Designing a nanobody against UPF0250 protein Thi970DRAFT_03327

The target is UPF0250 protein Thi970DRAFT_03327 from Chromatiaceae: MTEAHGTVSVDPHASDAPESGETLLEFPSQFPIKAMGLAEQDIATLVLEILARHTDGVAPEQVRHRPSTNGKWLSVTVVFEAQSKAQLDAIYRELTAHEAIVYAL

The starting binder is a nanobody, numbered sequentially along its chain: QVQLVESGGGLVQAGGSLRLSCAASGSTLPIIAMGWYRQAPGKQRELVAAINFLGFITYADSVKGRFTLSRDNAKNTVYLQMNSLKPEDTAVYYCNVFLLEDYWGQGTQVTVSS

Computed backbone of the complex, before any changes:
């Protein structure tokens, strides 16, 4: 659901969640998701599995990898066609709940 | 092309406070995430705090309860309020903006003396 009007989202102490009630994106749109974790955890496969539960699938070629200088960490970015804010919310909730994902943006 | 203007770093005594600011301009696309990373000498760049377009905020465990990230959407600006600073917070702090790719500020030095 997309709504163009504001809420109490400008409160810096609690505002981070209220801003999520308003989206600046039109759907469908090409949307990049970035996640980071330990390289040994194969987080690219994990991110693809999560996306497959919420999309028509994402090809491995849509995944960009950026290992850290020492190779311990891996940042993956997946660009896919997002269909709605609700879809994105569900994907982010799953990513942030997974212990192998240090963060997702 | 996105341009980032950072400000607010400096030298401060342990226990003190600093506020970092980063304003983004030149983007014609919605910003997906904004935040701050830091890099101390000899260490890897690490996330400090970031907020995404859904309003999800992530903090590094080492700064939770001491640092507060906020965003002014009208100005495409993020602020990092850093309280109870410790010598281990000494680093170059980089603003980061994520659209289709990462964009980085020039970095601002924060030095916390014991």
């Amino acid at each position: 659901m997309t709504e163009a009007h504001g809420t109490v989202s400008v409160d810096p102490h609690a505002s981070d969640a209220p801003e999520s009630g308003e989206t600046l994106l039109e759907f469908p749109s090409q949307f990049p998701i970035k996640a980071m974790g330990l390289a040994e955890q194969d987080i690219a496969t994990l991110v693809l599995e999560i996306l497959a539960r919420h999309t028509d699938g994402v090809a491995p070629e849509q995944v960009r990898h950026r290992p850290s200088t020492n190779g311990k960490w891996l940042s993956v970015t997946v660009v896919f066609e997002a269909q709605s804010k609700a879809q994105l919310d569900a994907i982010y909730r799953e990513l942030t709940a997974h212990e192998a994902i240090v963060y997702a943006l | 092309q996105v341009q980032l203007v950072e400000s607010g770093g400096g030298l401060v005594q342990a226990g003190g406070s600093l506020r970092l600011s980063c304003a983004a301009s030149g983007s014609t696309l919605p910003i997906i995430a904004m935040g701050w990373y830091r890099q101390a000498p000899g260490k890897q760049r690490e996330l400090v705090a970031a907020i995404n377009f859904l309003g999800f905020i992530t903090y590094a465990d080492s700064v939770k309860g001491r640092f507060t990230l906020s965003r002014d959407n009208a100005k495409n600006t993020v602020y990092l309020q850093m309280n109870s600073l410790k010598p281990e917070d000494t680093a170059v702090y980089y603003c980061n903006v994520f659209l289709l790719e990462d964009y980085w500020g020039q970095g601002t030095q924060v030095t916390v003396s014991s």

All structures and outcomes here are computed rather than measured, so read each binding effect as a prediction.

Binder Ile32, in CDR1, rests against target Phe31 and Pro32. What happens to affinity when Ile32 to Val is introduced?

Prediction: Affinity holds about steady, and the starting binder remains the best design so far. Valine reaches the same two residues, so isoleucine's extra carbon seems dispensable.

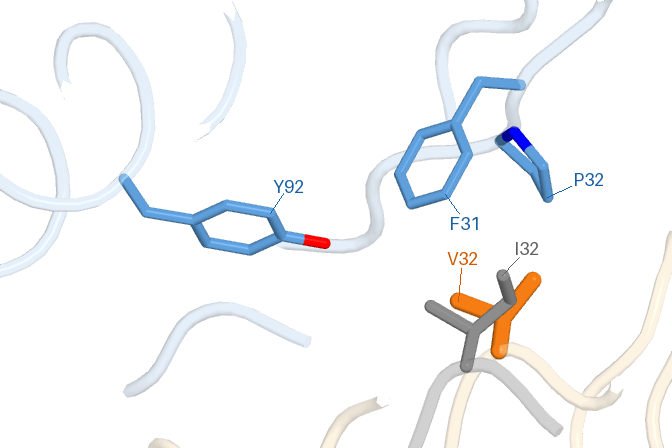
Ile32 to Val, with the old side chain gray, the new one orange, and target Phe31, Pro32 and Tyr92 blue. In every panel, a dashed line is a polar contact in that particular model; the description keeps to bonds found in a majority of the models.

Binder Glu101, in CDR3, only grazes target Arg64. In the model, does Glu101 to Asp tighten or loosen the complex?

Prediction: Neither, and the swap is set aside. Aspartate forms a salt bridge with target Arg66, but the attraction may just offset the cost of shedding water.

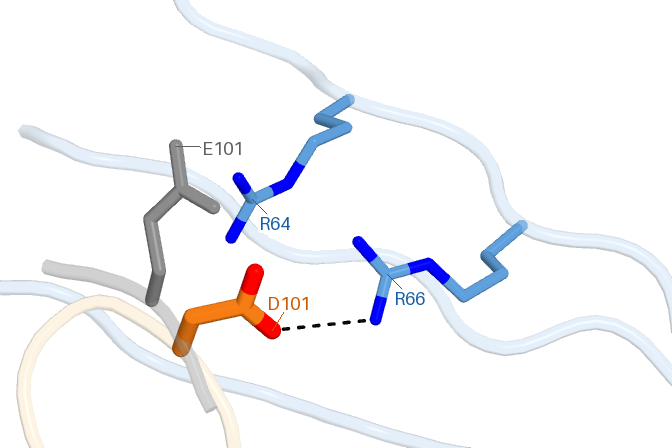
Glu101 to Asp beside target Arg64 and Arg66.

Binder Ile32 touches target Phe31 and Pro32, while Ala50, in CDR2, meets target Leu105. True or false: Ile32 to Leu with Ala50 to Gly strengthens binding?

Prediction: False; modelled binding weakens, and both swaps are dropped. The binder shifts, bringing its Phe98 against target Leu105. Leucine keeps the old partners, but glycine loses Leu105 and merely brushes target Tyr103. Either altered branching or the missing methyl could be responsible.

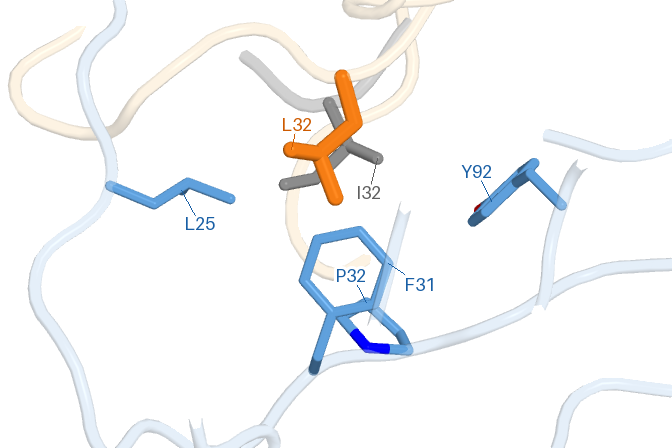
Ile32 to Leu among target Leu25, Phe31, Pro32 and Tyr92.

Binder Thr58, in CDR2, lies against target Tyr103. Is binding gained or reduced with Thr58 to Arg?

Prediction: Reduced, so threonine stays. The model cannot place this binder reliably, leaving no contacts to interpret. A long, charged side chain may fit poorly where a compact one meets the ring.

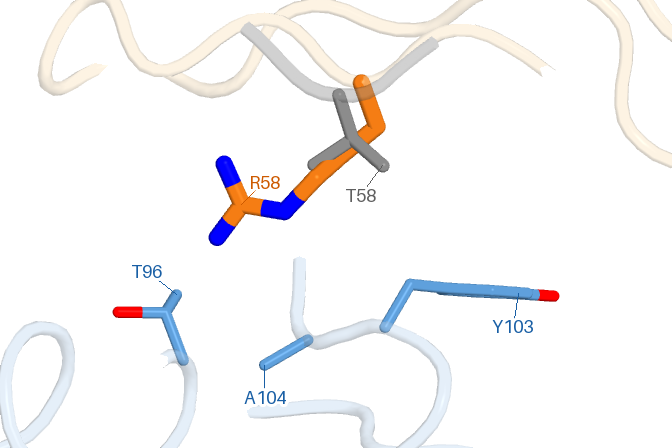
Thr58 to Arg near target Thr96, Tyr103 and Ala104.

Binder Phe98, in CDR3, presses on target Pro32 and Lys34. What happens to affinity with Phe98 to Asn?

Prediction: Computed affinity falls, and the swap is rejected. No dependable binding position emerges. Small, polar asparagine probably cannot replace a ring that covers proline and the hydrocarbon stretch of lysine.

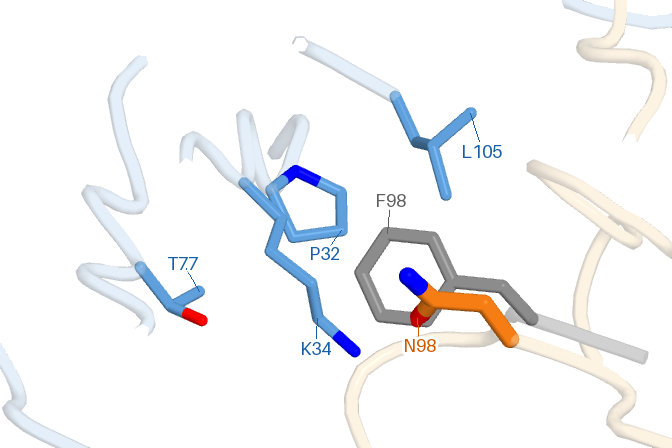
Phe98 to Asn with target Pro32, Lys34, Thr77 and Leu105.

In the binder's CDR2, Asn52 skims target Tyr92 and Phe56 leans on it. Do Asn52 to Asp and Phe56 to Tyr together tighten or loosen the complex?

Prediction: They loosen the modelled complex greatly, and neither is kept. The binder's placement becomes uncertain. Burying a new charge or hydroxyl could be costly, though the two effects cannot be separated.

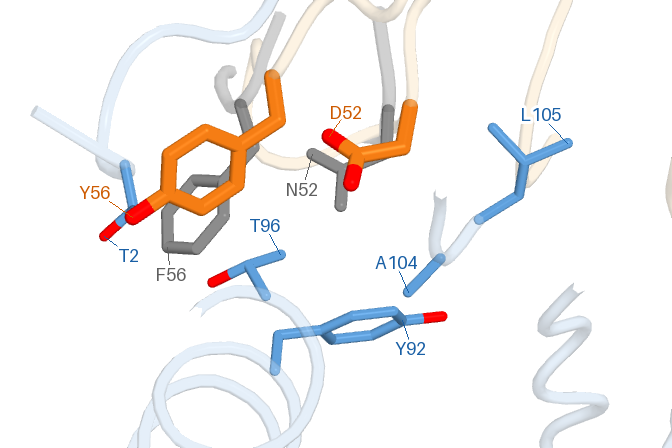
Asn52 to Asp and Phe56 to Tyr near target Tyr92, Thr96, Ala104 and Leu105.

In the binder's CDR1, Pro30 contacts target Leu25, and Ile32 contacts target Phe31 and Pro32. True or false: Pro30 to Leu with Ile32 to Leu strengthens binding?

Prediction: False; binding is expected to weaken, and the pair is discarded. Both leucines retain those partners, but the binder moves and its Leu100 loses a backbone hydrogen bond to target Arg64. Reshaping one loop may thus disturb another.

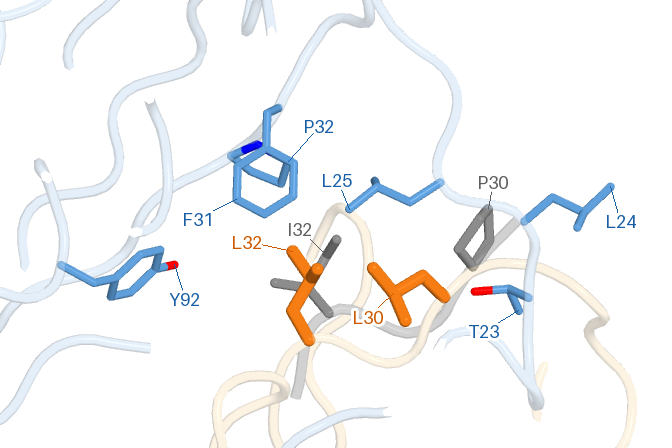
Pro30 to Leu and Ile32 to Leu beside target Leu25, Phe31 and Pro32.

Binder Asp102, in CDR3, forms a salt bridge with target Lys34. Is binding gained or reduced with Asp102 to Asn?

Prediction: Reduced, so aspartate stays. The model finds no convincing arrangement for the complex. Asparagine is about the same size but neutral, which suggests that the negative charge matters.

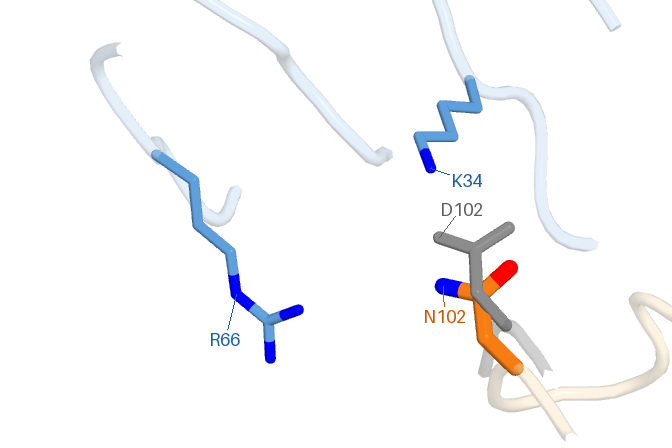
Asp102 to Asn beside target Lys34 and Arg66.

Binder Asn52 lightly touches target Tyr92, while its CDR2 neighbour Phe53 nestles among target Leu25, Phe31 and Leu88. What happens to affinity with Asn52 to Tyr and Phe53 to Tyr?

Prediction: Modelled affinity falls sharply, and both swaps are dropped. With no trustworthy structure, the cause is open: crowding at binder position 52 and a hydroxyl in greasy surroundings at 53 are both plausible.

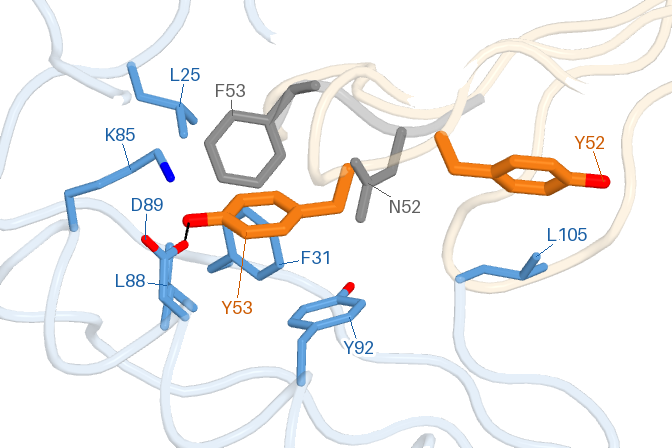
Asn52 to Tyr and Phe53 to Tyr among target Leu25, Phe31, Leu88 and Tyr92.

In CDR2, binder Leu54 meets target Lys85 and Tyr92, and binder Phe56 shares that tyrosine. Do Leu54 to Phe and Phe56 to Arg tighten or loosen the complex?

Prediction: Neither, and the best design so far stands. The new phenylalanine sits against target Lys85 and Leu88, while arginine just grazes target Tyr92 and Thr96. As the binder shifts, its Pro30 leaves target Leu25 and its Phe53 leaves target Phe31. Gains and losses may cancel.

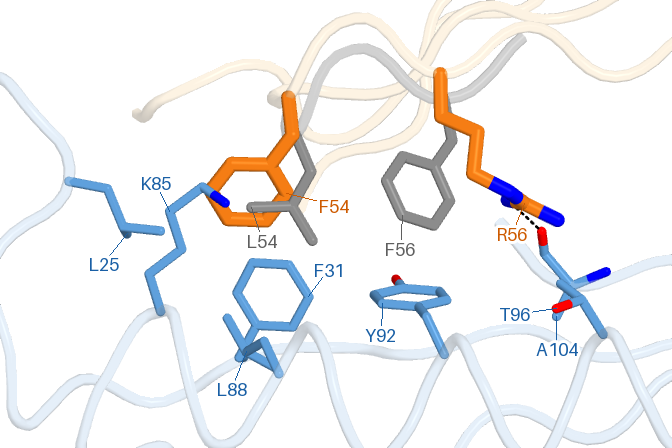
Leu54 to Phe and Phe56 to Arg near target Lys85, Leu88, Tyr92 and Thr96.

Binder Leu99, in CDR3, scarcely reaches target Pro32. True or false: Leu99 to Arg strengthens binding?

Prediction: False; computed binding is essentially unchanged, and leucine stays. Arginine makes the same faint contact, so this side chain probably contributes little. The binder also shifts and loses the backbone hydrogen bond from its Leu100 to target Arg64, so that loss need not be costly.

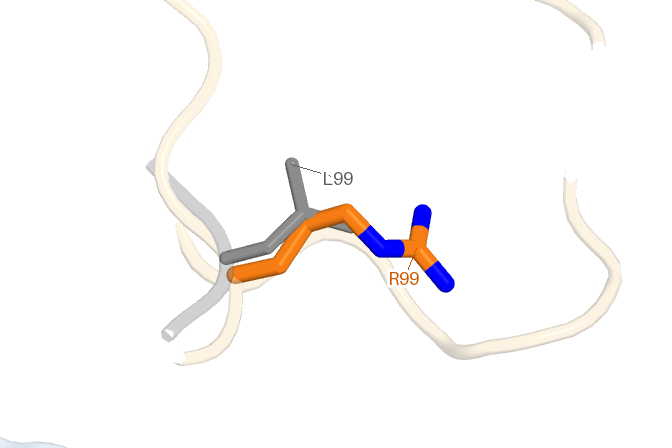
Leu99 to Arg, with no target residue close enough to draw.

Binder Ile32 lies on target Phe31 and Pro32, whereas Ile57, in CDR2, has no consistent partner. Is binding gained or reduced with Ile32 to Leu and Ile57 to Leu?

Prediction: Reduced, and neither is kept. In the shifted complex, binder Leu32 adds target Leu25, binder Leu57 meets target Ala4, and binder Thr68 meets target Thr7. These added contacts do not explain the decline. All three steps containing Ile32 to Leu fare worse, which casts suspicion on it, though none tests it alone.

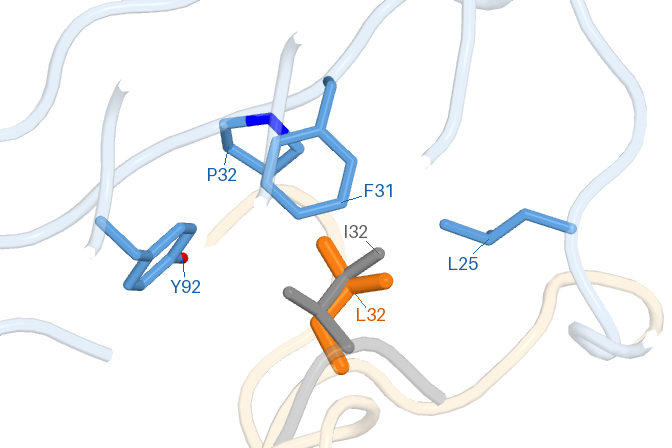
Ile32 to Leu with target Leu25, Phe31, Pro32 and Tyr92.

Binder Leu100, in CDR3, touches target Pro32 and hydrogen bonds through its backbone to target Arg64. What happens to affinity when Leu100 to Phe is introduced?

Prediction: Computed affinity rises, and this becomes the best design so far. Phenylalanine keeps both interactions and also reaches target Gln30 and Val79. Its broad, flat ring probably covers the target's strands more fully.

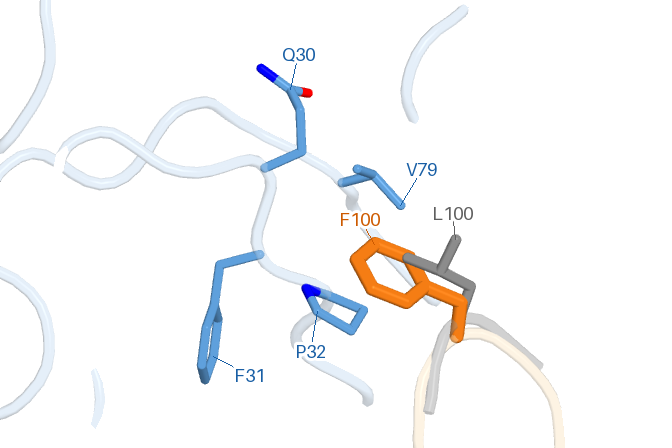
Leu100 to Phe beside target Gln30, Phe31, Pro32 and Val79.

In this design, binder Leu54 sits against target Lys85, Leu88 and Tyr92. Does Leu54 to Lys tighten or loosen the complex?

Prediction: It loosens the modelled complex greatly and is rejected. The binder has no reliable placement. A positive charge is probably unwelcome beside hydrophobic side chains and the target's own lysine.

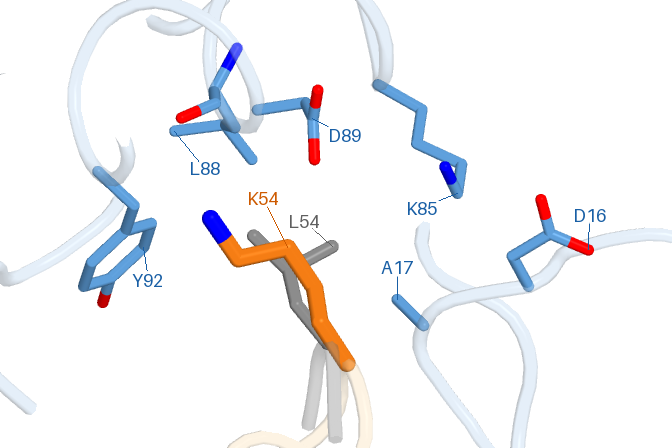
Leu54 to Lys, laid onto the earlier design's pose, near target Lys85, Leu88, Asp89 and Tyr92.

With Phe100 in the binder, its Glu101 now forms a salt bridge with target Arg64. True or false: Glu101 to Asp strengthens binding in this setting?

Prediction: False; expected binding is about the same, and glutamate stays. The shorter aspartate hardly reaches Arg64, while a shift lets binder framework residue Tyr37 hydrogen bond to target Tyr103. Either the bridge is worth little or the new bond compensates.

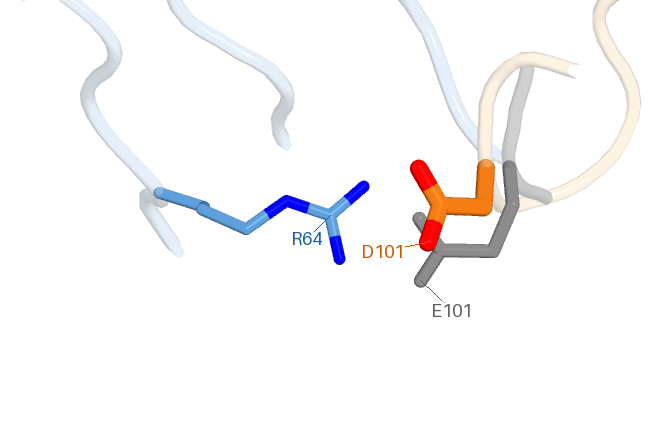
Glu101 to Asp beside target Arg64.

Binder Pro30 rests on target Leu25, and binder Phe56 on target Tyr92. Is binding gained or reduced with Pro30 to Lys and Phe56 to Arg?

Prediction: Neither, so the pair is not carried forward. Lysine only brushes target Leu25, and arginine skims target Thr96. Both old contacts fade at little apparent cost, suggesting that these positions are tolerant.

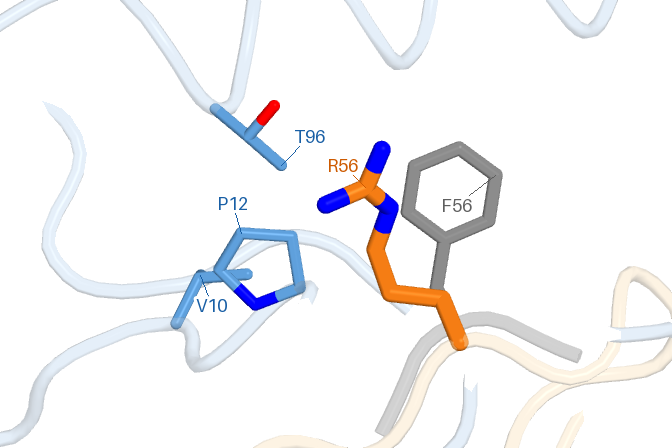
Phe56 to Arg, with the old binder laid onto the new pose, near target Val10, Pro12 and Thr96.

Binder Ile32 contacts target Phe31 and Pro32, and binder Phe98 covers target Pro32 and Lys34. What happens to affinity with Ile32 to Val and Phe98 to Glu?

Prediction: Modelled affinity falls steeply, and both swaps are dropped. The model cannot settle on a bound structure. Valine alone is tolerated in the starting binder, so glutamate is the likelier cause; a possible charge pair with target Lys34 seems no substitute for the ring.

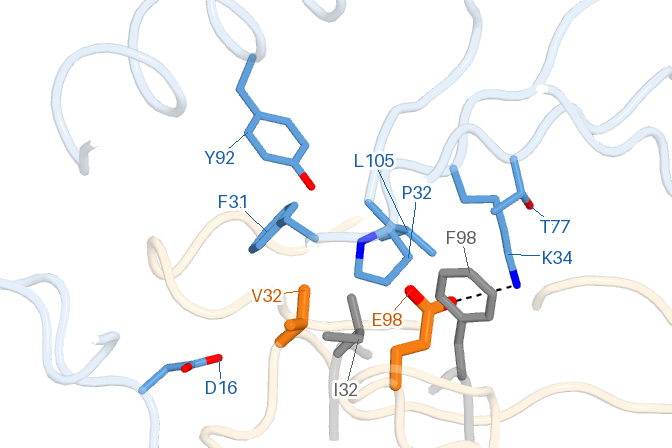
Ile32 to Val and Phe98 to Glu among target Phe31, Pro32, Lys34 and Leu105.

Binder Phe100 spans target Gln30, Pro32 and Val79, with a backbone hydrogen bond to target Arg64. Does Phe100 to His tighten or loosen the complex?

Prediction: It loosens the modelled complex, so phenylalanine stays. Histidine holds no lasting contact with the target. Its ring is probably too small or too polar for this patch.

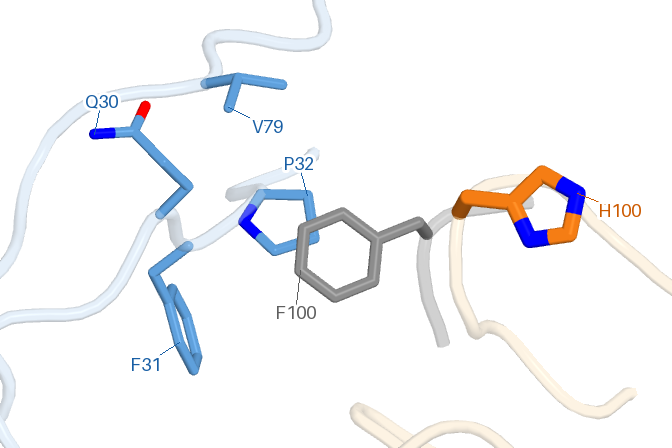
Phe100 to His beside target Gln30, Phe31, Pro32 and Val79.

Binder Leu54 touches target Lys85, Leu88 and Tyr92, and binder Phe56 also meets that tyrosine. True or false: Leu54 to Ile with Phe56 to Met strengthens binding?

Prediction: True, computed binding improves, and both swaps are kept. Isoleucine lies against target Asp89 and Tyr92, and methionine against target Thr96. Binder Ala50 regains target Leu105, while binder Asn52 settles onto target Tyr92 and hydrogen bonds to the backbone of target Ala104. The reshaped hydrophobic pair may seat CDR2 better along the helix, but neither swap can be credited alone.

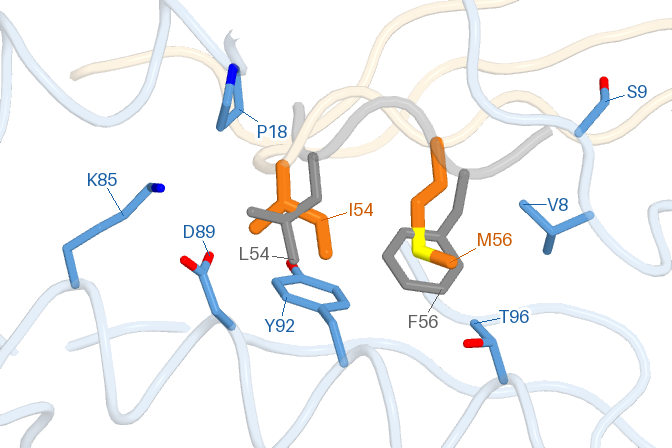
Leu54 to Ile and Phe56 to Met near target Lys85, Asp89, Tyr92 and Thr96.

The best design overall carries Leu54 to Ile, Phe56 to Met and Leu100 to Phe: QVQLVESGGGLVQAGGSLRLSCAASGSTLPIIAMGWYRQAPGKQRELVAAINFIGMITYADSVKGRFTLSRDNAKNTVYLQMNSLKPEDTAVYYCNVFLFEDYWGQGTQVTVSS

It is predicted to bind far better than the starting nanobody, with moderate confidence in the modelled interface.

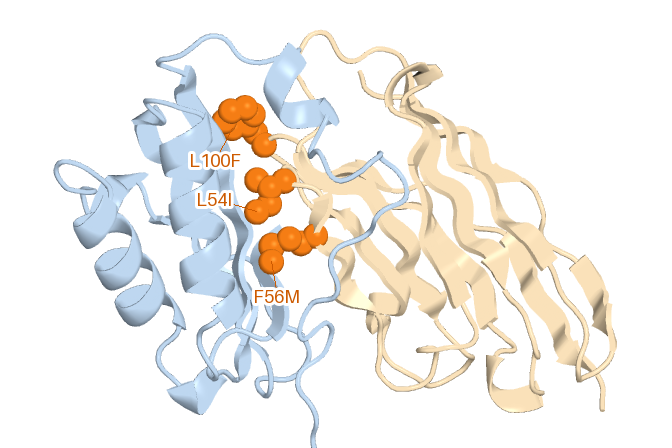
The whole final complex, with the target pale blue, the binder pale orange and the side chains that differ from the start as orange spheres.

What does this target want from a binder? On its strands, the predictions favor hydrophobic rings: binder Phe98 over target Pro32, Lys34 and Leu105, and binder Phe100 over target Gln30, Pro32 and Val79. They also favor a negative charge at binder position 102, which pairs with target Lys34 and Arg66 in the final model, and a beta-branched isoleucine or valine at binder position 32.

Along the target's helix around Tyr92, the predictions favor a largely hydrophobic CDR2, with binder Phe53, Ile54 and Met56 beside a small, neutral Asn52. Compact binder Thr58 suits target Tyr103. Binder positions 30, 56, 99 and 101 each tolerate a charged replacement, with no predicted gain.

The binder swaps to avoid, by these predictions, are polar replacements at 98 or 100, lysine at 54, arginine at 58 and loss of the charge at 102. Leucine at 32, aspartate or tyrosine at 52, and tyrosine at 53 or 56 are also suspect, though that evidence comes only from paired swaps.